# Nanobody swaps against a Clostridium innocuum aminotransferase-fold enzyme

Target, a class I/II-fold pyridoxal phosphate-dependent enzyme or one domain of it: MDGGEGLAEGFEPLHQCQQKTAQHYLKTQLPELHAVESQATYLLWIDCHVLHPFVDQFCDFLHKEHGLLVSKGSAYGKSGEDFIRINIACPNALMRTGLKRLSKGYRAFTKQFSECR

Starting nanobody, numbered sequentially: QVQLQESGGGLVQAGGSLRLSCAASGNISSYDSMGWYRQAPGKEREFVAGISQSGLKLYADSVKGRFTISRDNAKNTVYLQMNSLKPEDTAVYYCAVRIRDPGDPFRRYRYWGQGTQVTVSS

Folding the sequences together gives this model.
Amino acid sequence: MDGGEGLAEGFEPLHQCQQKTAQHYLKTQLPELHAVESQATYLLWIDCHVLHPFVDQFCDFLHKEHGLLVSKGSAYGKSGEDFIRINIACPNALMRTGLKRLSKGYRAFTKQFSECR
Amino acid sequence: QVQLQESGGGLVQAGGSLRLSCAASGNISSYDSMGWYRQAPGKEREFVAGISQSGLKLYADSVKGRFTISRDNAKNTVYLQMNSLKPEDTAVYYCAVRIRDPGDPFRRYRYWGQGTQVTVSS
Repeated sequence: MDGGEGLAEGFEPLHQCQQKTAQHYLKTQLPELHAVESQATYLLWIDCHVLHPFVDQFCDFLHKEHGLLVSKGSAYGKSGEDFIRINIACPNALMRTGLKRLSKGYRAFTKQFSECR
Repeated sequence: QVQLQESGGGLVQAGGSLRLSCAASGNISSYDSMGWYRQAPGKEREFVAGISQSGLKLYADSVKGRFTISRDNAKNTVYLQMNSLKPEDTAVYYCAVRIRDPGDPFRRYRYWGQGTQVTVSS
């Protein structure tokens, strides 16, 4: 391969492609977490109601144990308490890494809260 | 409009067991979770245990290993098996269901039952 790694011709805005990728990932790998369609295409809101009332703790856990920083939806009022927000204005590879960390973190987090052990 | 009916509370000696039931009626087809909270005199209402629509079970640290939440999907009923009860578990126990507004992804409604008293004597 020459140095032109992906002289690809894409017509979709980066944020539209990233939104589709994230939604597909959640549907296939984390079906209990749901991406919310948004007017701001560079922000991904994720419904984490399955973790209520521990969503803020989940955010802290993701940051501390899995190196993933997300915005707590609770910072935007009570209506956001079950949500997290991720900025996807970043390269696709970095977004995919973040989604994998989200998945791994979710599984580790739910183990510590699931029934008896 | 959702209606919740709790049952199973009562007086029990420390070390004993109780099983709470909560039957939901009305339109709960879009519920996120069902669960139990409790409120002791002079304290804030606190989360005890919850079960999501997909079956994920969550517990407060203070009850892990002693309490078990379960659900009968056919009856829209959630149960809380409480073992190894302590005087500190004395509270009014409330069933709750959380329902997503189908027209607003950021809106949740929470419905409460009337509560059932659990008293654990030493």

The site spans the target's His49 to Phe54, the nearby acids Asp47, Glu81 and Asp82, and a helix and loop running from Tyr106 to Glu115. All structures and outcomes here are predictions, with no measured affinity behind them. Each step modifies the parent, the best design so far.

## 1. Lys57→Met and Arg98→Lys

Lys57 in CDR2 forms a salt bridge with target Glu115. Arg98 in CDR3 hydrogen-bonds to target His52 and bridges Glu81 and Asp82. The pair gives a much worse predicted binder and is dropped. The pose shifts, Met57 lies along target Ser114 to Cys116, and Lys98 keeps only Glu81. Lysine probably cannot replace arginine's branched tip, though either swap could be responsible.

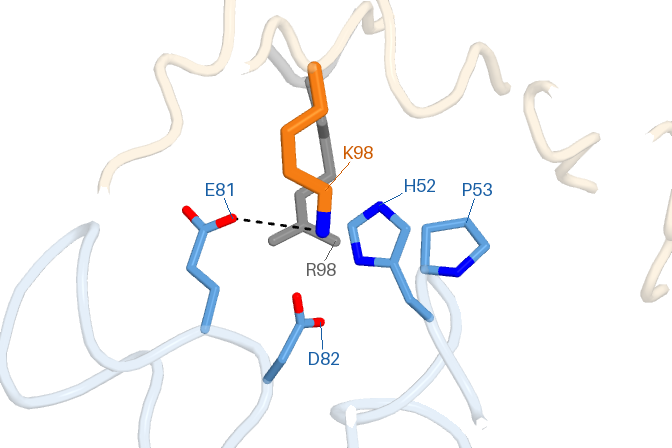
Arg98→Lys near target His52, Glu81 and Asp82, with the old side chain gray, the new one orange and the target blue. These views use one predicted model apiece and draw its polar contacts as dashes; the text goes by what most predictions agree on, which may be fewer bonds.

## 2. Leu56→Ile and Arg110→Asp

Leu56 in CDR2 rests on target Val50 and Thr110, while Arg110 in CDR3 hydrogen-bonds to target His52. Together the swaps leave predicted affinity about the same, and the parent stays. Ile56 only grazes the target. Asp110 pairs with target Lys78 but sits near the like-charged Glu81, so gains and losses may cancel.

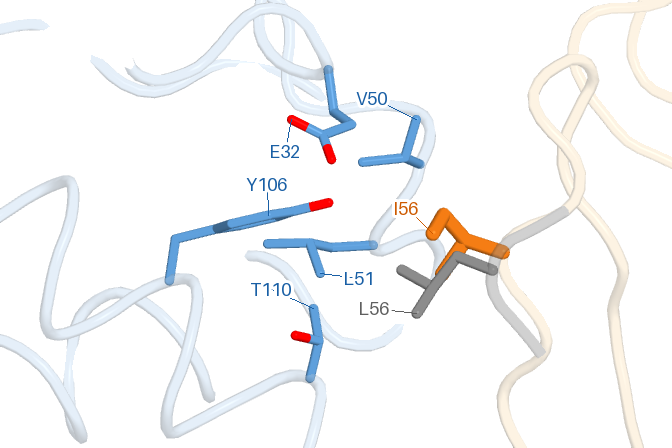
Leu56→Ile near target Val50, Tyr106 and Thr110.

## 3. Gln53→Arg and Leu58→Met

In CDR2, Gln53 has no steady contact, and Leu58 sits against target Leu51, Phe54 and Phe113. For modelled binding the pair is beneficial, and it becomes the parent. Arg53 also lacks a steady contact, Met58 keeps the same partners, and binder Arg108 gains target His49. Flexible methionine may fit the hydrophobic patch better, but neither swap is tested alone.

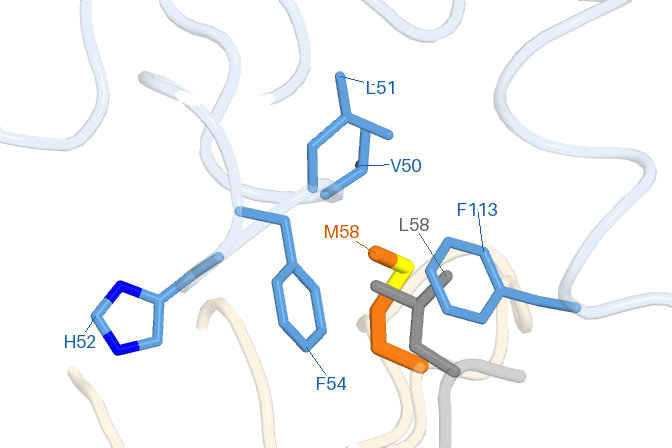
Leu58→Met near target Leu51, Phe54 and Phe113.

## 4. Lys57→Ile

This swap replaces the lysine paired with target Glu115. Predicted affinity worsens, and the parent stays. Ile57 makes a backbone hydrogen bond with target Ser114 and touches Cys116, but the salt bridge goes, as do binder Lys64's contacts with target Gln112 and Phe113. In this parent, the losses apparently outweigh the gains.

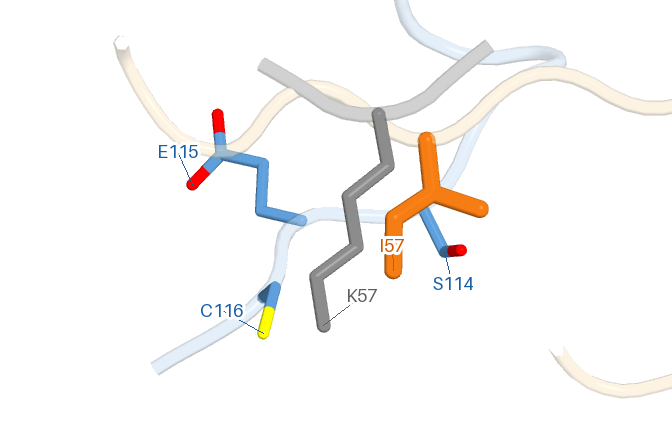
Lys57→Ile near target Ser114, Glu115 and Cys116.

## 5. Arg108→Gly and Arg110→Asp

In CDR3, Arg108 engages target Asp47, His49 and Asp82, and Arg110 engages His52 and Glu81. The combination is a large setback for predicted binding and is discarded. Gly108 holds nothing steadily, Asp110 again lies between target Lys78 and Glu81, and the pose shifts. Removing two positive charges from an acidic patch is the likely cost. Since Asp110 is tolerated in step 2, suspicion falls on Gly108 or the combination.

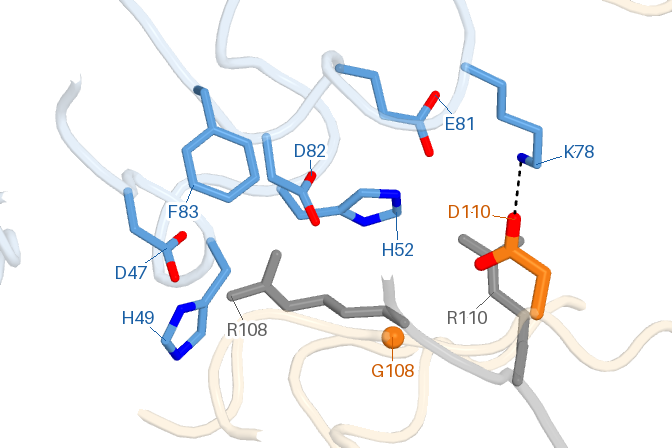
Arg108→Gly and Arg110→Asp near target Asp47, His49, Lys78, Glu81 and Asp82.

## 6. Leu56→Val and Lys57→Ile

Leu56 contacts target Val50 and Thr110, and Lys57 pairs with Glu115. The result is a better predicted binder and the new parent. Val56 nestles against target Glu32 and Val50, while Ile57 just brushes Phe113. Ile57 alone is unfavorable in step 4, so the gain presumably comes from the smaller valine or from how the two fit together.

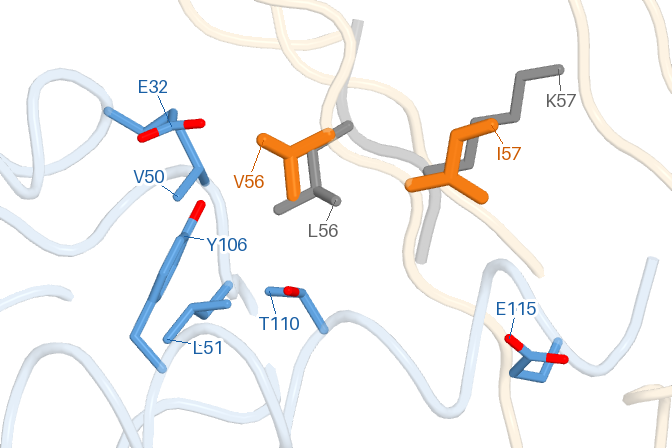
Leu56→Val and Lys57→Ile near target Glu32, Val50, Thr110 and Glu115.

## 7. Phe106→Tyr

Phe106 in CDR3 lies against target Val36, Trp45 and Phe83. The swap sharply decreases predicted affinity and is dropped. No reliable pose emerges, so the cause is uncertain, but these hydrophobic neighbors may have no room or partner for a hydroxyl.

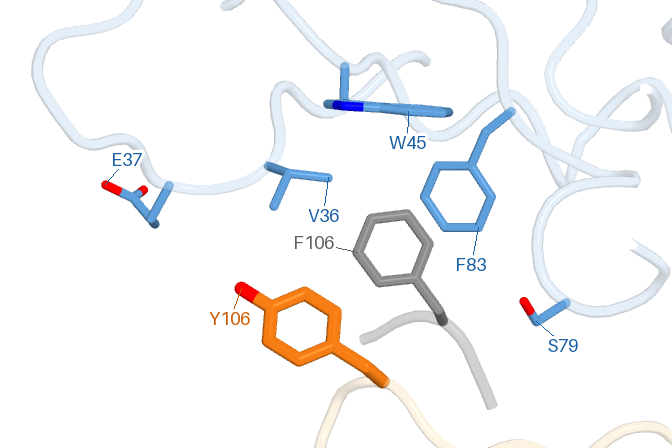
Phe106→Tyr, overlaid on the parent's pose, near target Val36, Trp45 and Phe83.

## 8. Val56→Lys

Val56 touches target Glu32 and Val50. For modelled binding the swap is very harmful, and valine stays. The nanobody docks differently, with Lys56 against target Phe113 and no salt bridge to Glu32. A long, charged side chain seems ill suited to the original spot.

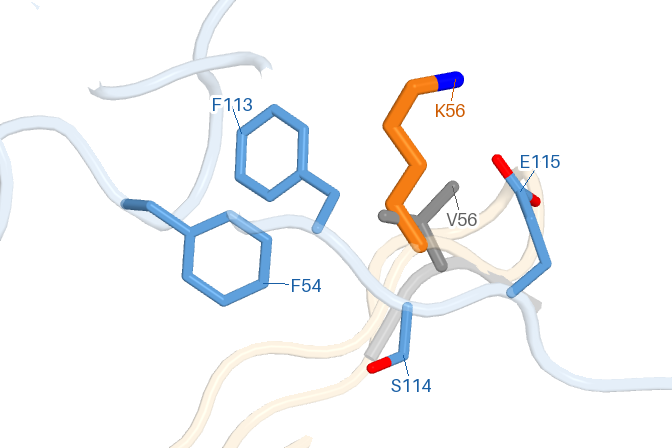
Val56→Lys near target Phe54, Phe113 and Glu115.

## 9. Asp32→Leu

Asp32 in CDR1 leans on target His49. Predicted affinity worsens greatly, and the swap is discarded. Leu32 finds no steady partner, the pose shifts, and binder Arg108 also loses His49. The aspartate may help organize the binder around that histidine.

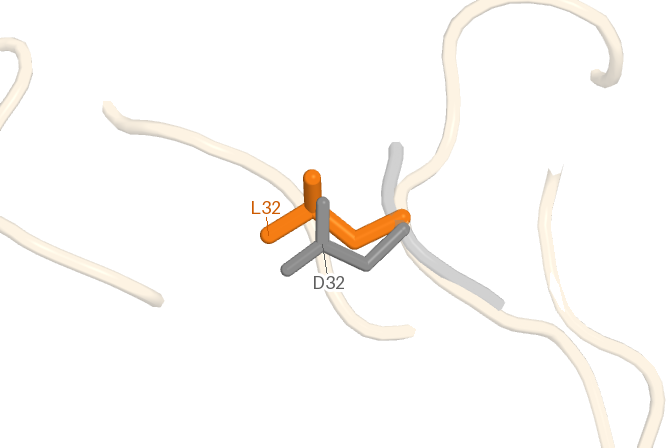
Asp32→Leu, with no target residue close enough to draw.

## 10. Ser52→Tyr and Val56→Ile

Both CDR2 residues contact target Val50, and Val56 also reaches Glu32. The pair is a major setback for predicted binding, and the parent stays. With no trustworthy pose, contacts cannot explain it. Crowding by tyrosine is plausible, though isoleucine may contribute.

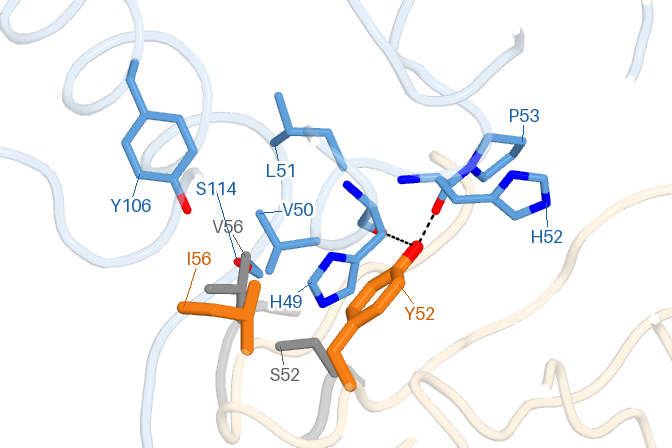
Ser52→Tyr and Val56→Ile near target His49, Val50 and Leu51.

## 11. Ser52→Thr

This swap adds a methyl group to the serine beside target Val50. It gives a far worse predicted binder and is dropped. The model finds no dependable pose. One possibility is that even a small branch disturbs how CDR2 sits.

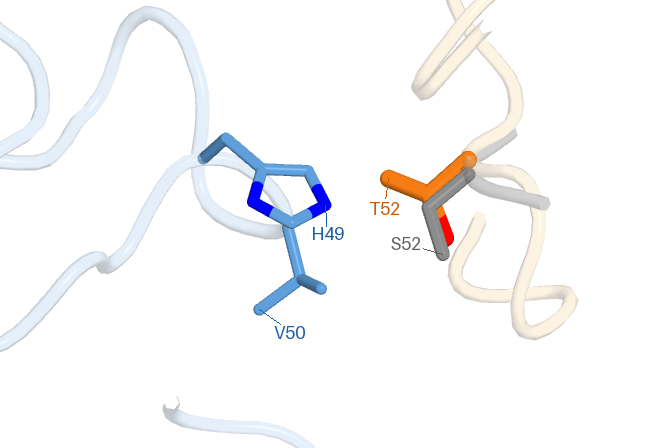
Ser52→Thr near target His49 and Val50.

## 12. Ser54→Val

Ser54 in CDR2 only skims target Glu32 and Val50. The swap increases predicted affinity and is carried forward. Val54 packs against target Val50 and forms a backbone hydrogen bond with it. The pose shifts, and binder Ser33 takes over from Tyr37 in hydrogen-bonding to target His52. A firmer hydrophobic contact probably favors the new seating.

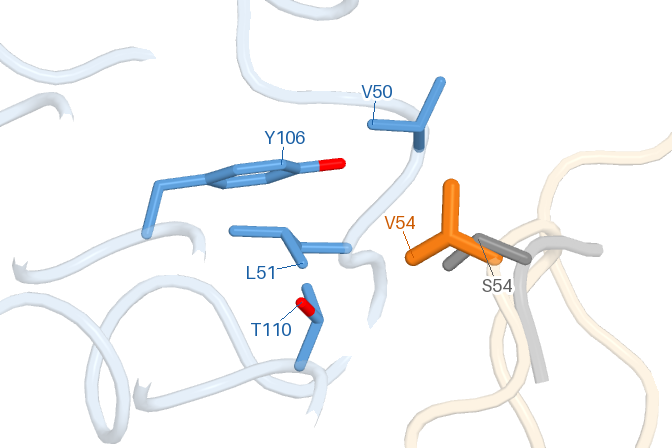
Ser54→Val near target Val50, Leu51, Tyr106 and Thr110.

## 13. Asp32→Gly and Ser52→Thr

Asp32 touches target His49, close to the like-charged Asp82. Ser52 now hydrogen-bonds to target Val50's backbone and touches Leu51. For computed binding the pair is very harmful, and it is discarded. Thr52 keeps that bond and adds packing, but Gly32 loses His49 and binder Ser33 loses His52. A loosened CDR1 may be the cost, although step 11 also implicates threonine.

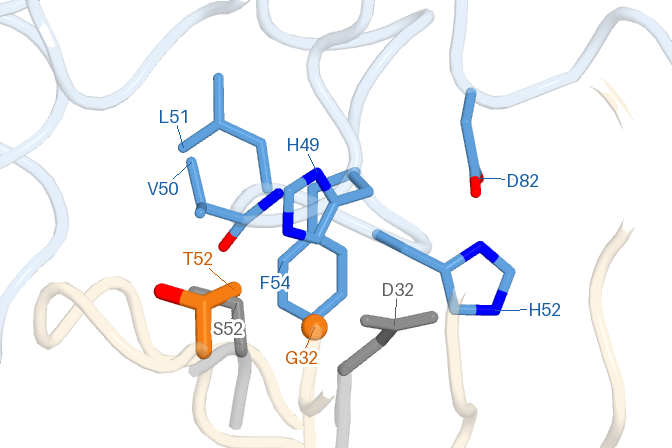
Asp32→Gly and Ser52→Thr near target His49, Val50, Leu51 and His52.

## 14. Arg98→His

Arg98 engages target His52, Glu81 and Asp82. Predicted affinity worsens, so arginine stays. His98 still touches His52 but loses the hydrogen bond and both salt bridges. Shorter and mostly neutral, histidine probably cannot serve the two acids.

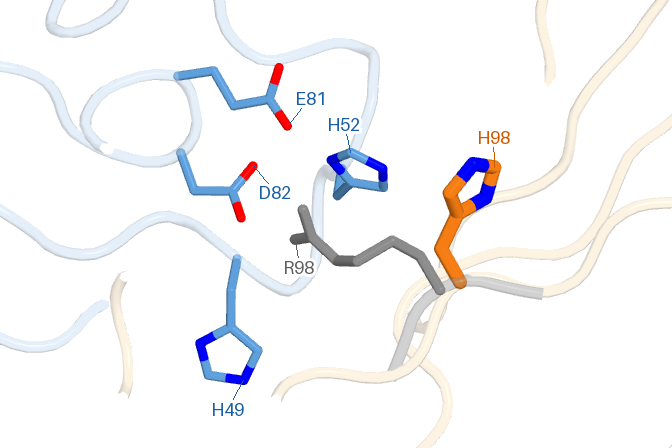
Arg98→His near target His52, Glu81 and Asp82.

## 15. Asp32→Gly and Gly50→Met

Asp32 rests on target His49, and Gly50 in CDR2 lightly touches target Phe54. Together the swaps are a large setback for predicted binding and are dropped. Gly32 hardly reaches His49. Met50 meets target Pro53, while binder Phe47 loses Phe54. Added bulk may displace the framework, but the missing aspartate could also explain the result.

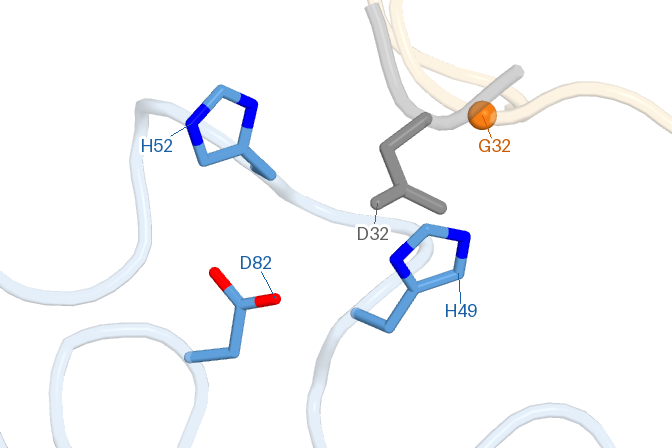
Asp32→Gly near target His49, His52 and Asp82.

## 16. Arg100→Lys

Arg100 in CDR3 pairs with target Asp47 while hydrogen-bonding to and lying against His49. The swap gives a much worse predicted binder, and the parent stays. No credible pose results. Charge alone appears insufficient, perhaps because arginine's flat tip serves both partners at once.

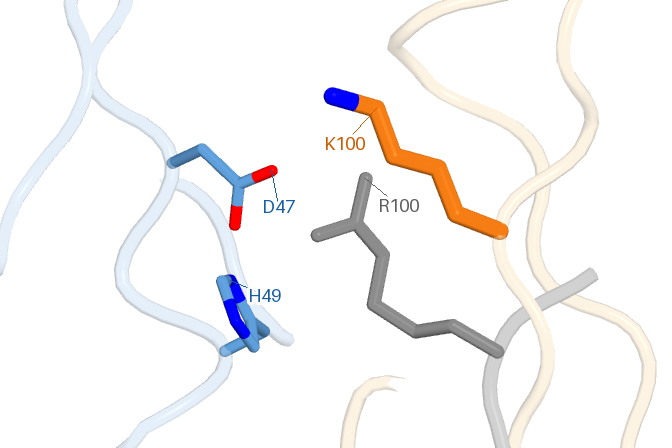
Arg100→Lys near target Asp47 and His49.

## What this target wants

The best design comes from step 12 and carries Gln53→Arg, Ser54→Val, Leu56→Val, Lys57→Ile and Leu58→Met, all in CDR2. It is predicted to bind far better than the start, with a confidently modelled interface.

Final sequence: QVQLQESGGGLVQAGGSLRLSCAASGNISSYDSMGWYRQAPGKEREFVAGISRVGVIMYADSVKGRFTISRDNAKNTVYLQMNSLKPEDTAVYYCAVRIRDPGDPFRRYRYWGQGTQVTVSS

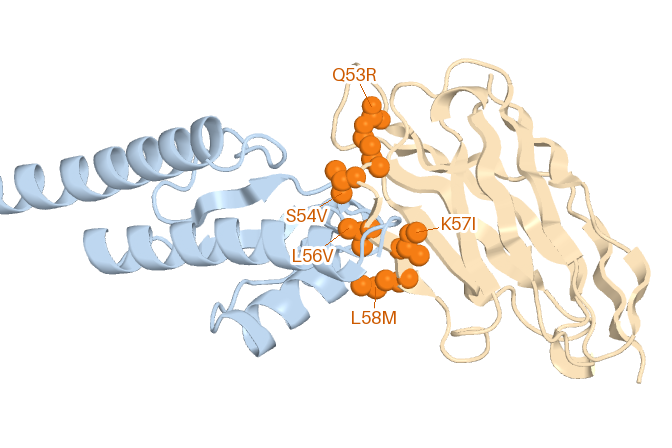
The final complex, with the target pale blue, the binder pale orange and the changed side chains as orange spheres.

The predictions favor arginines facing the target's acids and histidines: binder Arg98 for His52, Glu81 and Asp82, Arg100 for Asp47 and His49, and Arg108 for Asp82. They also favor binder Phe106 against target Phe83, and Asp32 beside target His49 despite the nearby negative charge.

In CDR2 they favor modest hydrophobic side chains: Val54 on target Val50, with Val56 and Met58 on the patch around target Phe54 and Phe109. Small Ser52 and the loop's backbone supply hydrogen bonds to target Val50, Phe113 and Glu115. Ile57 is supported only alongside Val56.

The predictions argue against shortening those arginines, replacing Asp32, enlarging Ser52, putting lysine at binder position 56 or adding a hydroxyl to Phe106.